# Mutations at the interface between a nanobody and a bacterial DUF6968 protein

The starting design is a nanobody (VHH) that lies across a strand and a neighboring helix of its target, a bacterial DUF6968 domain-containing protein. All structures here are computed, so every effect on binding is a prediction rather than a measurement.

Target sequence: MKKTLVTARFDVVNPEGEQLRLKIAIYRPRPDTRSANGDYRCKVKLAGLRDKTFIHGIDALQALSLALAFVESELRAFSDAGWQFYQPGCADQPVDISACYFPML

Starting nanobody sequence: QVQLVQSGGGLVQAGGSLRLSCAASVRGARIQIMGWYRQAPGKQRELVADISYDGTPNYADSGKGRFTISRDNAKNTVYLQMNRLKPEDTAVYYCHAFLLRGGAEVAWGQGTQVTVSS

Folding the sequences together gives this model.
Amino acid sequence: MKKTLVTARFDVVNPEGEQLRLKIAIYRPRPDTRSANGDYRCKVKLAGLRDKTFIHGIDALQALSLALAFVESELRAFSDAGWQFYQPGCADQPVDISACYFPML
Amino acid sequence: QVQLVQSGGGLVQAGGSLRLSCAASVRGARIQIMGWYRQAPGKQRELVADISYDGTPNYADSGKGRFTISRDNAKNTVYLQMNRLKPEDTAVYYCHAFLLRGGAEVAWGQGTQVTVSS
Repeated sequence: MKKTLVTARFDVVNPEGEQLRLKIAIYRPRPDTRSANGDYRCKVKLAGLRDKTFIHGIDALQALSLALAFVESELRAFSDAGWQFYQPGCADQPVDISACYFPML
Repeated sequence: QVQLVQSGGGLVQAGGSLRLSCAASVRGARIQIMGWYRQAPGKQRELVADISYDGTPNYADSGKGRFTISRDNAKNTVYLQMNRLKPEDTAVYYCHAFLLRGGAEVAWGQGTQVTVSS
């Protein structure tokens, strides 16, 4: 059984007023038993969208780092489509995903 | 930048089948995730299916049981077999890839129309 490493939850609202509860789970990277090179894989779940997506890396750190990059790319796709993020249950507390979770120089 | 070349699609009657293909123009890079999104007029773009590098598939509920995704890592190509098509499957289908090439990269195909008539 894979161990959840981290989770996050947001309410997201599109420009038409449609609302979703977005749940993110990133699991502990584990050796990929099907890899001849001893690669690791990191499971990512995005509620109702992806139940079992695996990101691979040469070791656990790389697999985790790339899994975080994958989550960022998926959340950015929501922002690009006009979805606004909020803290769960708090329609008056908007969240800037890029600034708060994926800051860059 | 990585380019995704889509093929397949078109017009088909309800109950019919189509196979979509998408090849990535990349050498020497592992493509972590390849898959398909779709967007019907007036609707949000939604995941249809994707597949991890190790062949583990993930299906959205809309096509589960009717669609099969597969990939050929040697050709960096993903395939979507769509069976028992319904009019509600009518949409533009976009190939999608996530990979590492100097940095994390997301690529999208140009889209192909799938039209399912009654």

Numbering is sequential along each chain and follows no antibody scheme. In the binder's CDR1, Arg30 forms a salt bridge with target Asp39, Gln32 meets the strand, and Ile33 spans strand and helix. CDR2 runs along the strand and places binder Asp54 near target Arg34 and Arg41. CDR3 rests Phe98 and Leu100 on the helix, while framework residues Tyr37, Gln44 and Leu47 add further contacts. Each variant is made from, and compared with, the best design so far, called the reference.

## CDR contacts with the helix and strand

The mutation F98N replaces a binder ring that lies against target Ile55, Ala69 and Phe70. Predicted affinity is essentially unchanged, and the starting design remains the reference. The pose shifts, Asn98 hydrogen-bonds to target Ser73, and binder Leu100 reaches target Ile55 and Ala69, which may compensate for the missing ring.

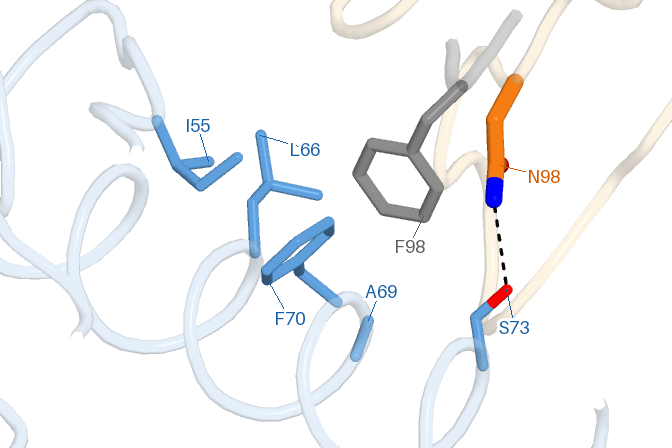
F98N with target Ile55, Ala69, Phe70 and Ser73, showing the old side chain in gray, the new one in orange and target residues in blue. Here and below, any dashes link polar atoms that lie close in one sampled model; the text follows the consensus of the predictions, so the two can differ.

Q32R and D54L are introduced together. Binder Gln32 contacts target Ile55 and hydrogen-bonds to the His56 backbone, while binder Asp54 forms salt bridges with target Arg34 and Arg41. The pair is expected to reduce affinity greatly, and no reliable pose emerges. Removing an acid and adding a base near these arginines is plausibly unfavorable, although the two effects cannot be separated.

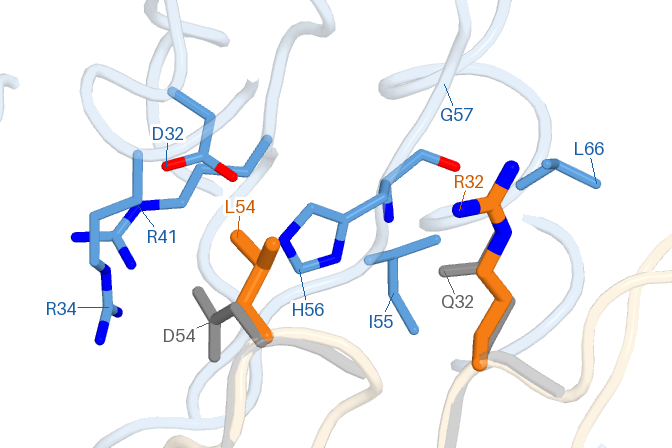
Q32R and D54L, laid onto the earlier design's pose, with target Arg34, Arg41, Ile55 and His56.

Q32N shortens the binder amide beside target Ile55 and His56 by one methylene. This mutation is expected to enhance affinity, and the variant becomes the reference. Asn32 preserves the packing and the backbone hydrogen bond, and binder Tyr53 now also touches target His56. The shorter side chain may let the loops settle more closely around that histidine.

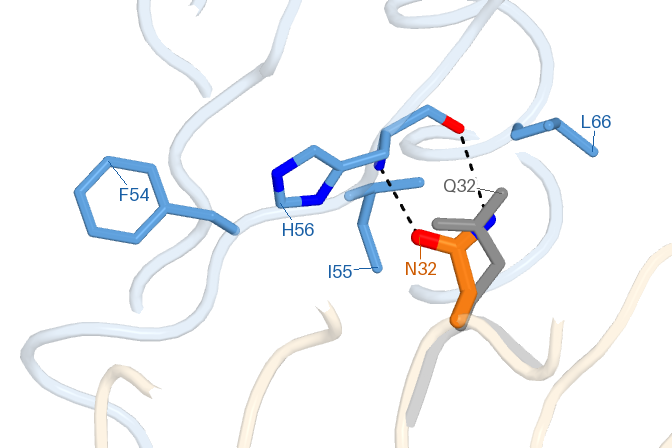
Q32N beside target Ile55 and His56.

A104V enlarges a CDR3 residue that only grazes target Ala69. No appreciable change in affinity is expected, so the reference stands. Val104 sits more fully against that alanine, but binder Phe98 loses contact with target Ile55, and the two changes may cancel.

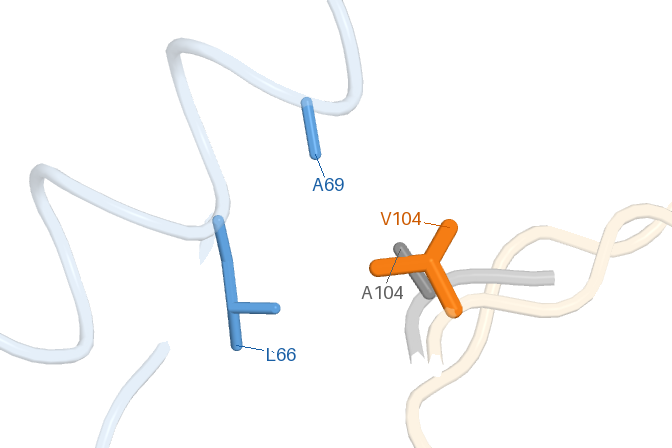
A104V near target Leu66 and Ala69.

## CDR2 and the charged residues around the strand

D50E lengthens the binder acid that pairs with target Arg50. Modeled affinity stays about level, and the mutation is not kept. Glu50 retains the salt bridge and adds a hydrogen bond to target Thr53, while binder Leu47 leaves target Leu49. Either acid appears to fit here.

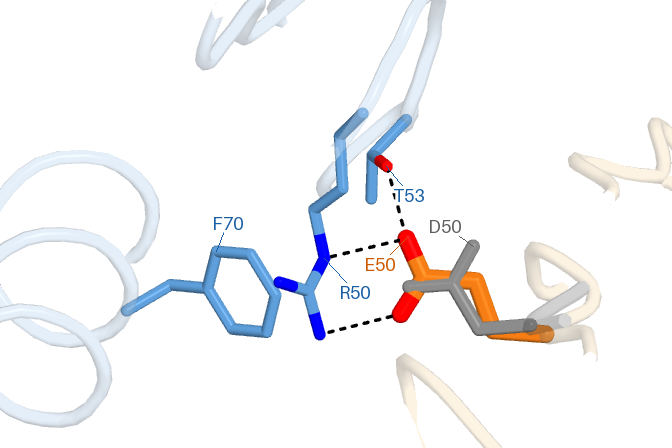
D50E with target Arg50, Thr53 and Phe70.

In T56R, arginine replaces a binder threonine resting on target Lys52 and Phe54. A large reduction in affinity is expected. Arg56 reaches target Asp32 for a salt bridge but also lies against target Arg34 and Arg41, and binder Ser52 loses its hydrogen bond to the target Phe54 backbone. Charge repulsion and a loosened hold on the strand probably outweigh the new ion pair.

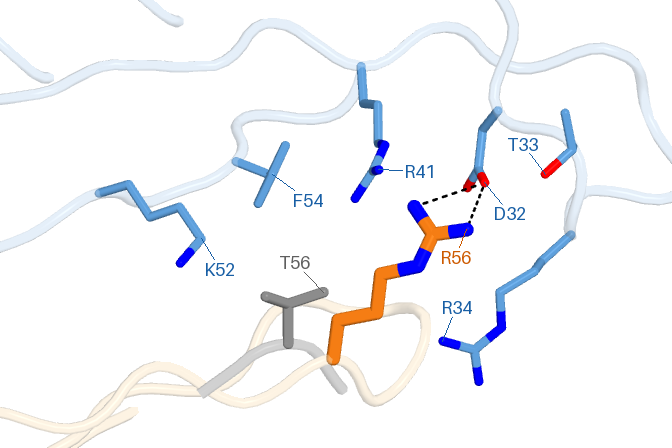
T56R with target Asp32, Arg34, Arg41, Lys52 and Phe54.

## Packing around target Phe70 and Phe54

F98L and L100F exchange two CDR3 side chains, the first contacting target Ile55, Ala69 and Phe70 and the second target Leu66. The exchange is expected to reduce affinity sharply. Phe100 touches all four target residues, but Leu98 keeps only Phe70, which binder Ile33 no longer reaches. A ring at position 100 apparently does not substitute for the original arrangement.

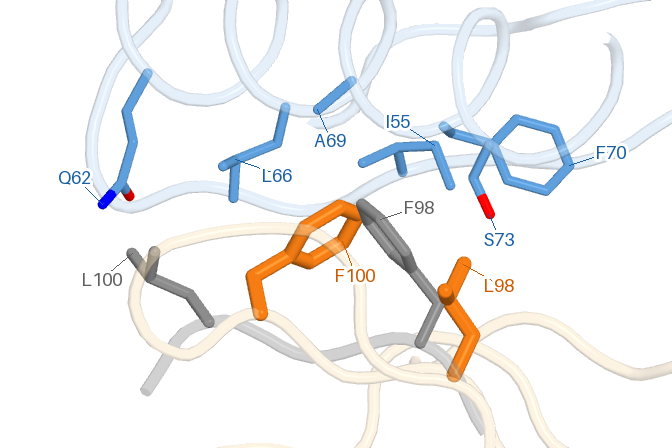
F98L and L100F with target Ile55, Leu66, Ala69 and Phe70.

T56G removes the binder side chain that lies on target Lys52 and Phe54. Predicted affinity falls steeply, and the variant cannot be placed on the target with confidence. Lost packing and a more flexible CDR2 backbone are both possible causes.

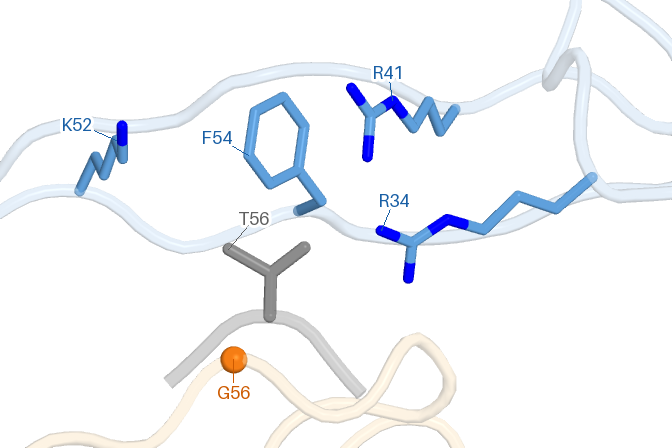
T56G near target Lys52 and Phe54.

F98I puts a branched aliphatic group in place of the binder ring on target Ile55, Ala69 and Phe70. It is expected to reduce affinity greatly. Ile98 contacts only Phe70, and although binder Leu100 spreads over the same patch, binder Asn32 loses its strand contacts. Since asparagine is tolerated at position 98, shape seems to matter more than hydrophobicity alone.

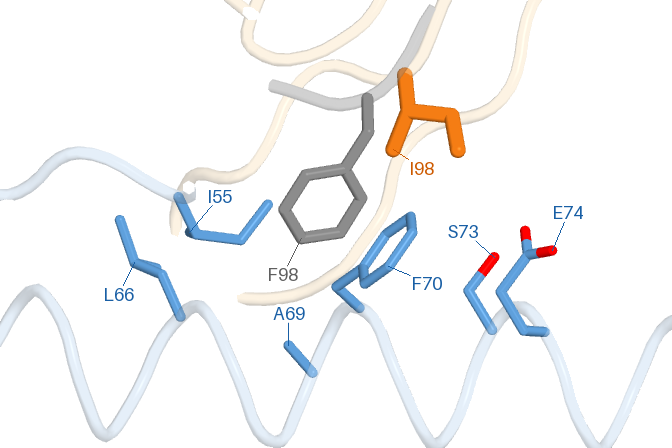
F98I with target Ile55, Ala69 and Phe70.

## The CDR3 edge and the strand-facing residues

A104V is now paired with E105Q. Binder Ala104 grazes target Ala69, and binder Glu105 has no persistent target contact. Together the mutations are expected to enhance affinity, and both join Q32N in the reference. Val104 only brushes target Leu66 and Ala69, Gln105 finds no steady partner, and binder Phe98 loses target Ile55, so the contacts do not explain the gain. Because A104V alone is neutral, removing the negative charge may help, either by itself or in combination with valine.

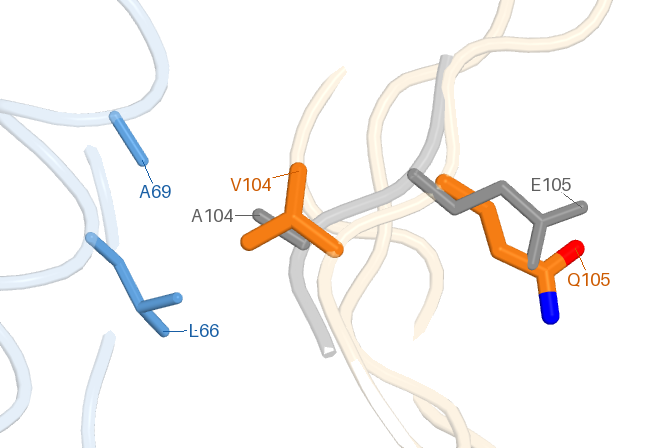
A104V and E105Q near target Leu66 and Ala69.

T56W and V106W introduce two tryptophans, one where the binder meets target Lys52 and Phe54 and one where it lightly touches target Ser73. Affinity is expected to be much reduced. Trp56 keeps the same neighbors and Trp106 reaches target Phe70, but hydrogen bonds from binder Tyr37 to target Glu74 and from binder Ser52 to the strand disappear. The bulk of either ring may displace these polar contacts.

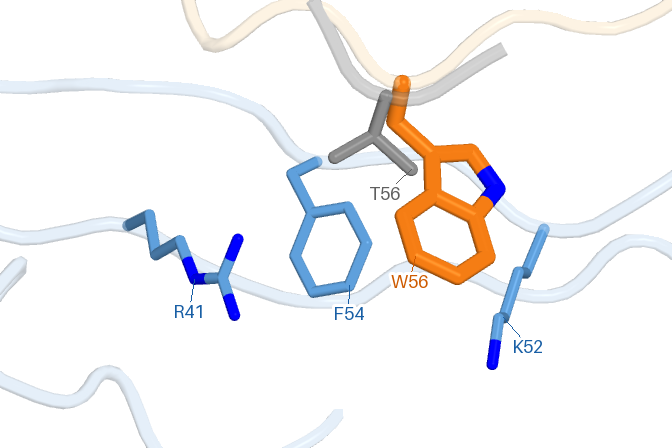
T56W with target Arg41, Lys52 and Phe54.

N32V and S52V alter the binder residues that hydrogen-bond to the target backbone at His56 and Phe54, respectively. This combination is expected to reduce affinity severely, and it yields no dependable pose. Valine side chains cannot form hydrogen bonds, which suggests that the strand needs a polar partner at one or both sites.

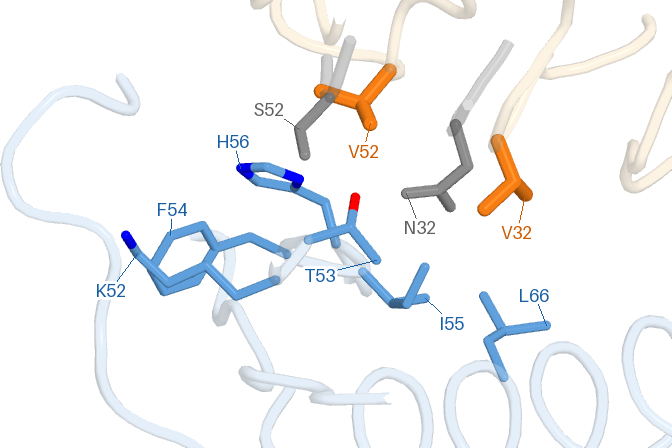
N32V and S52V along target Phe54, Ile55 and His56.

D50Y places an aromatic ring at binder Asp50, which in the current reference only skims target Thr53. The expected result is a large loss of affinity. Tyr50 hydrogen-bonds to that threonine and lies against target Phe70, but target His56 loses its packing with binder Asn32 and its hydrogen bond with binder Asp54. Accommodating the ring may disturb the fit farther along the strand.

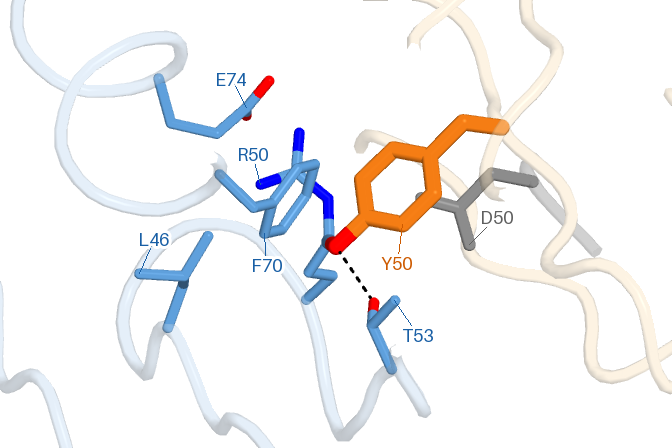
D50Y with target Arg50, Thr53 and Phe70.

S52G removes the binder hydroxyl beside the target Phe54 backbone, and F98W simultaneously enlarges the ring on target Ala69 and Phe70. Computed affinity is strongly reduced. Trp98 adds target Leu66 and a hydrogen bond to Ser73, whereas Gly52 makes no lasting contact, and binder Tyr37 and Asp54 each lose a hydrogen bond. Either the missing serine or the larger ring could be responsible.

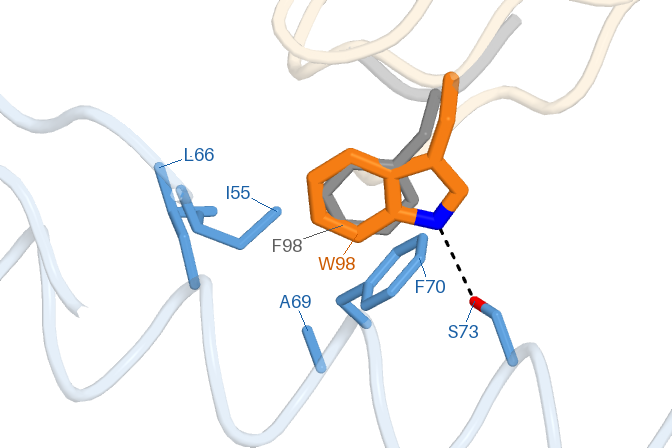
F98W with target Leu66, Ala69, Phe70 and Ser73.

## The interface rim and the helix face

Y59W changes a CDR2 aromatic residue that has no stable contact with the target. It is expected to leave affinity about where it was, and the reference is retained. Trp59 also stays clear of the target, consistent with a position outside the interface.

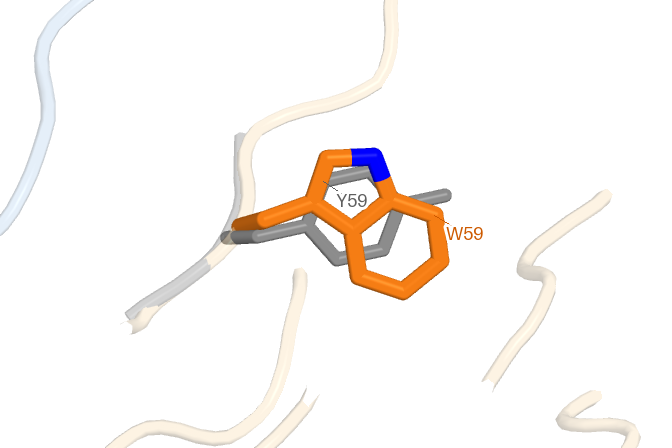
Y59W, with no target residue close enough to be drawn.

R30E reverses the charge of the binder residue that pairs with target Asp39 and leans on His56. The reversal is expected to reduce affinity. Glu30 has no steady contact, and the pose shifts, bringing binder Asp50 near the like charge of target Glu74. The original salt bridge probably helps orient CDR1.

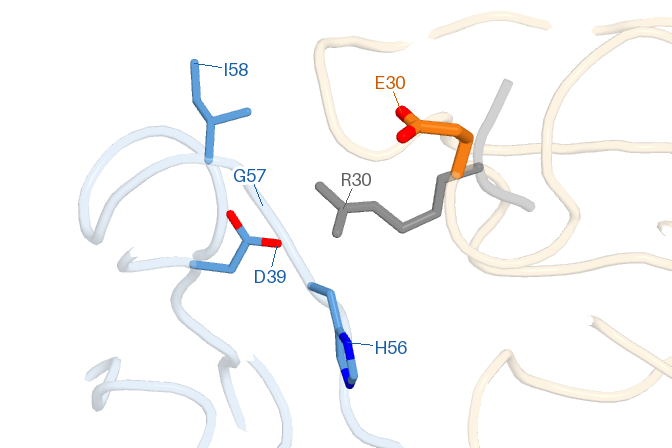
R30E near target Asp39 and His56.

R30I and R101L replace two binder arginines with hydrophobic residues. The first engages target Asp39 and His56, while the second has no regular partner. Reduced affinity is predicted. Neither new side chain holds a target contact, and binder Asp54 loses its hydrogen bond to target His56. Loss of Arg30 would agree with the R30E result, but a contribution from R101L cannot be excluded.

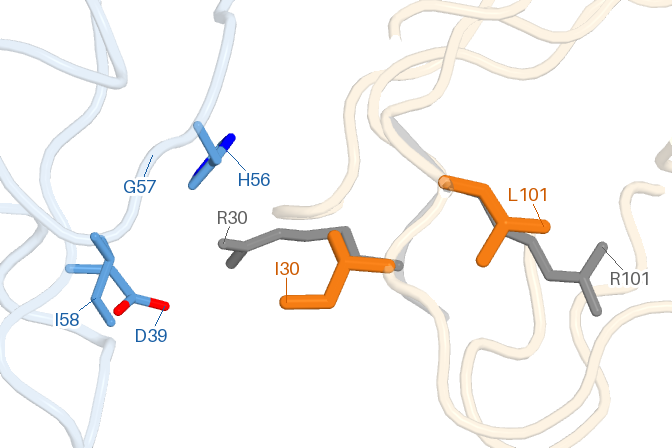
R30I and R101L with target Asp39, His56 and Ile58.

F98V substitutes a small branched side chain for the binder ring on target Ala69 and Phe70. It is expected to reduce affinity greatly, and the pose is too uncertain to assign contacts. As with isoleucine, branching near the backbone may suit this site poorly, and valine offers neither a broad ring nor asparagine's hydrogen bond.

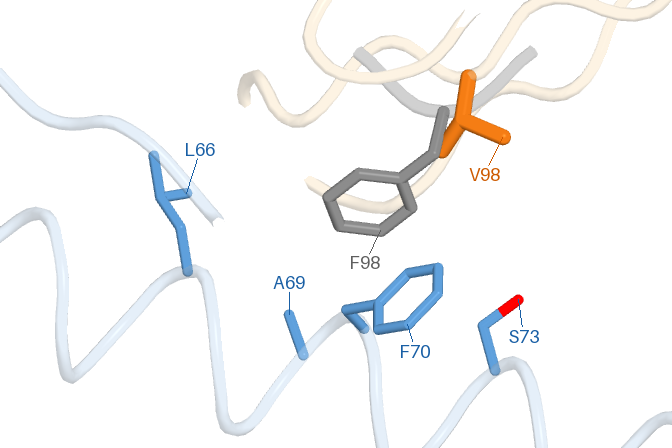
F98V with target Ala69, Phe70 and Ser73.

## The interface as a whole

The best design carries Q32N, A104V and E105Q. Together they are expected to enhance affinity greatly over the start, although the modeled interface is only moderately confident.

Final nanobody sequence: QVQLVQSGGGLVQAGGSLRLSCAASVRGARINIMGWYRQAPGKQRELVADISYDGTPNYADSGKGRFTISRDNAKNTVYLQMNRLKPEDTAVYYCHAFLLRGGVQVAWGQGTQVTVSS

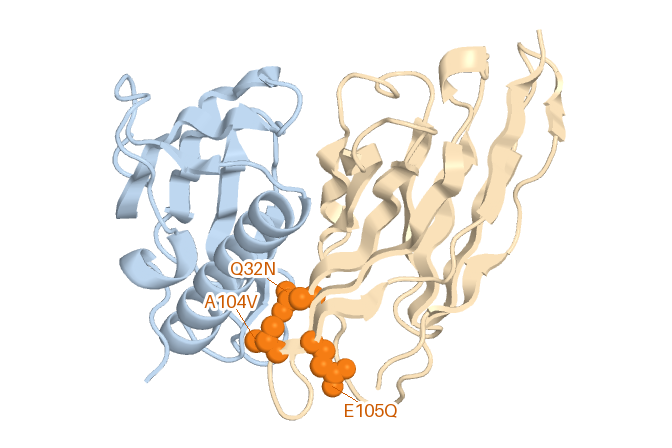
The whole final complex, with the target in pale blue, the binder in pale orange and the Q32N, A104V and E105Q side chains as orange spheres.

Along the target strand, the predictions favor compact polar binder residues: Asn32 and Ser52 for backbone hydrogen bonds, and Thr56 for packing. They also favor complementary charges, with binder Arg30 facing target Asp39 and binder Asp54 facing target Arg41, although positions 52 and 54 are tested only in double mutants. On the helix, binder Phe98 and Leu100, with the unvaried Ile33, cover target Leu66, Ala69 and Phe70. Asparagine is tolerated at binder position 98, as is either acid at 50, and Val104 with Gln105 is preferred at the CDR3 edge.

The predictions disfavor isoleucine or valine at binder position 98, arginine or glycine at 56, tyrosine at 50 and charge reversal at 30. More generally, they argue against added bulk that gains local contacts at the expense of existing hydrogen bonds to target Phe54 and His56.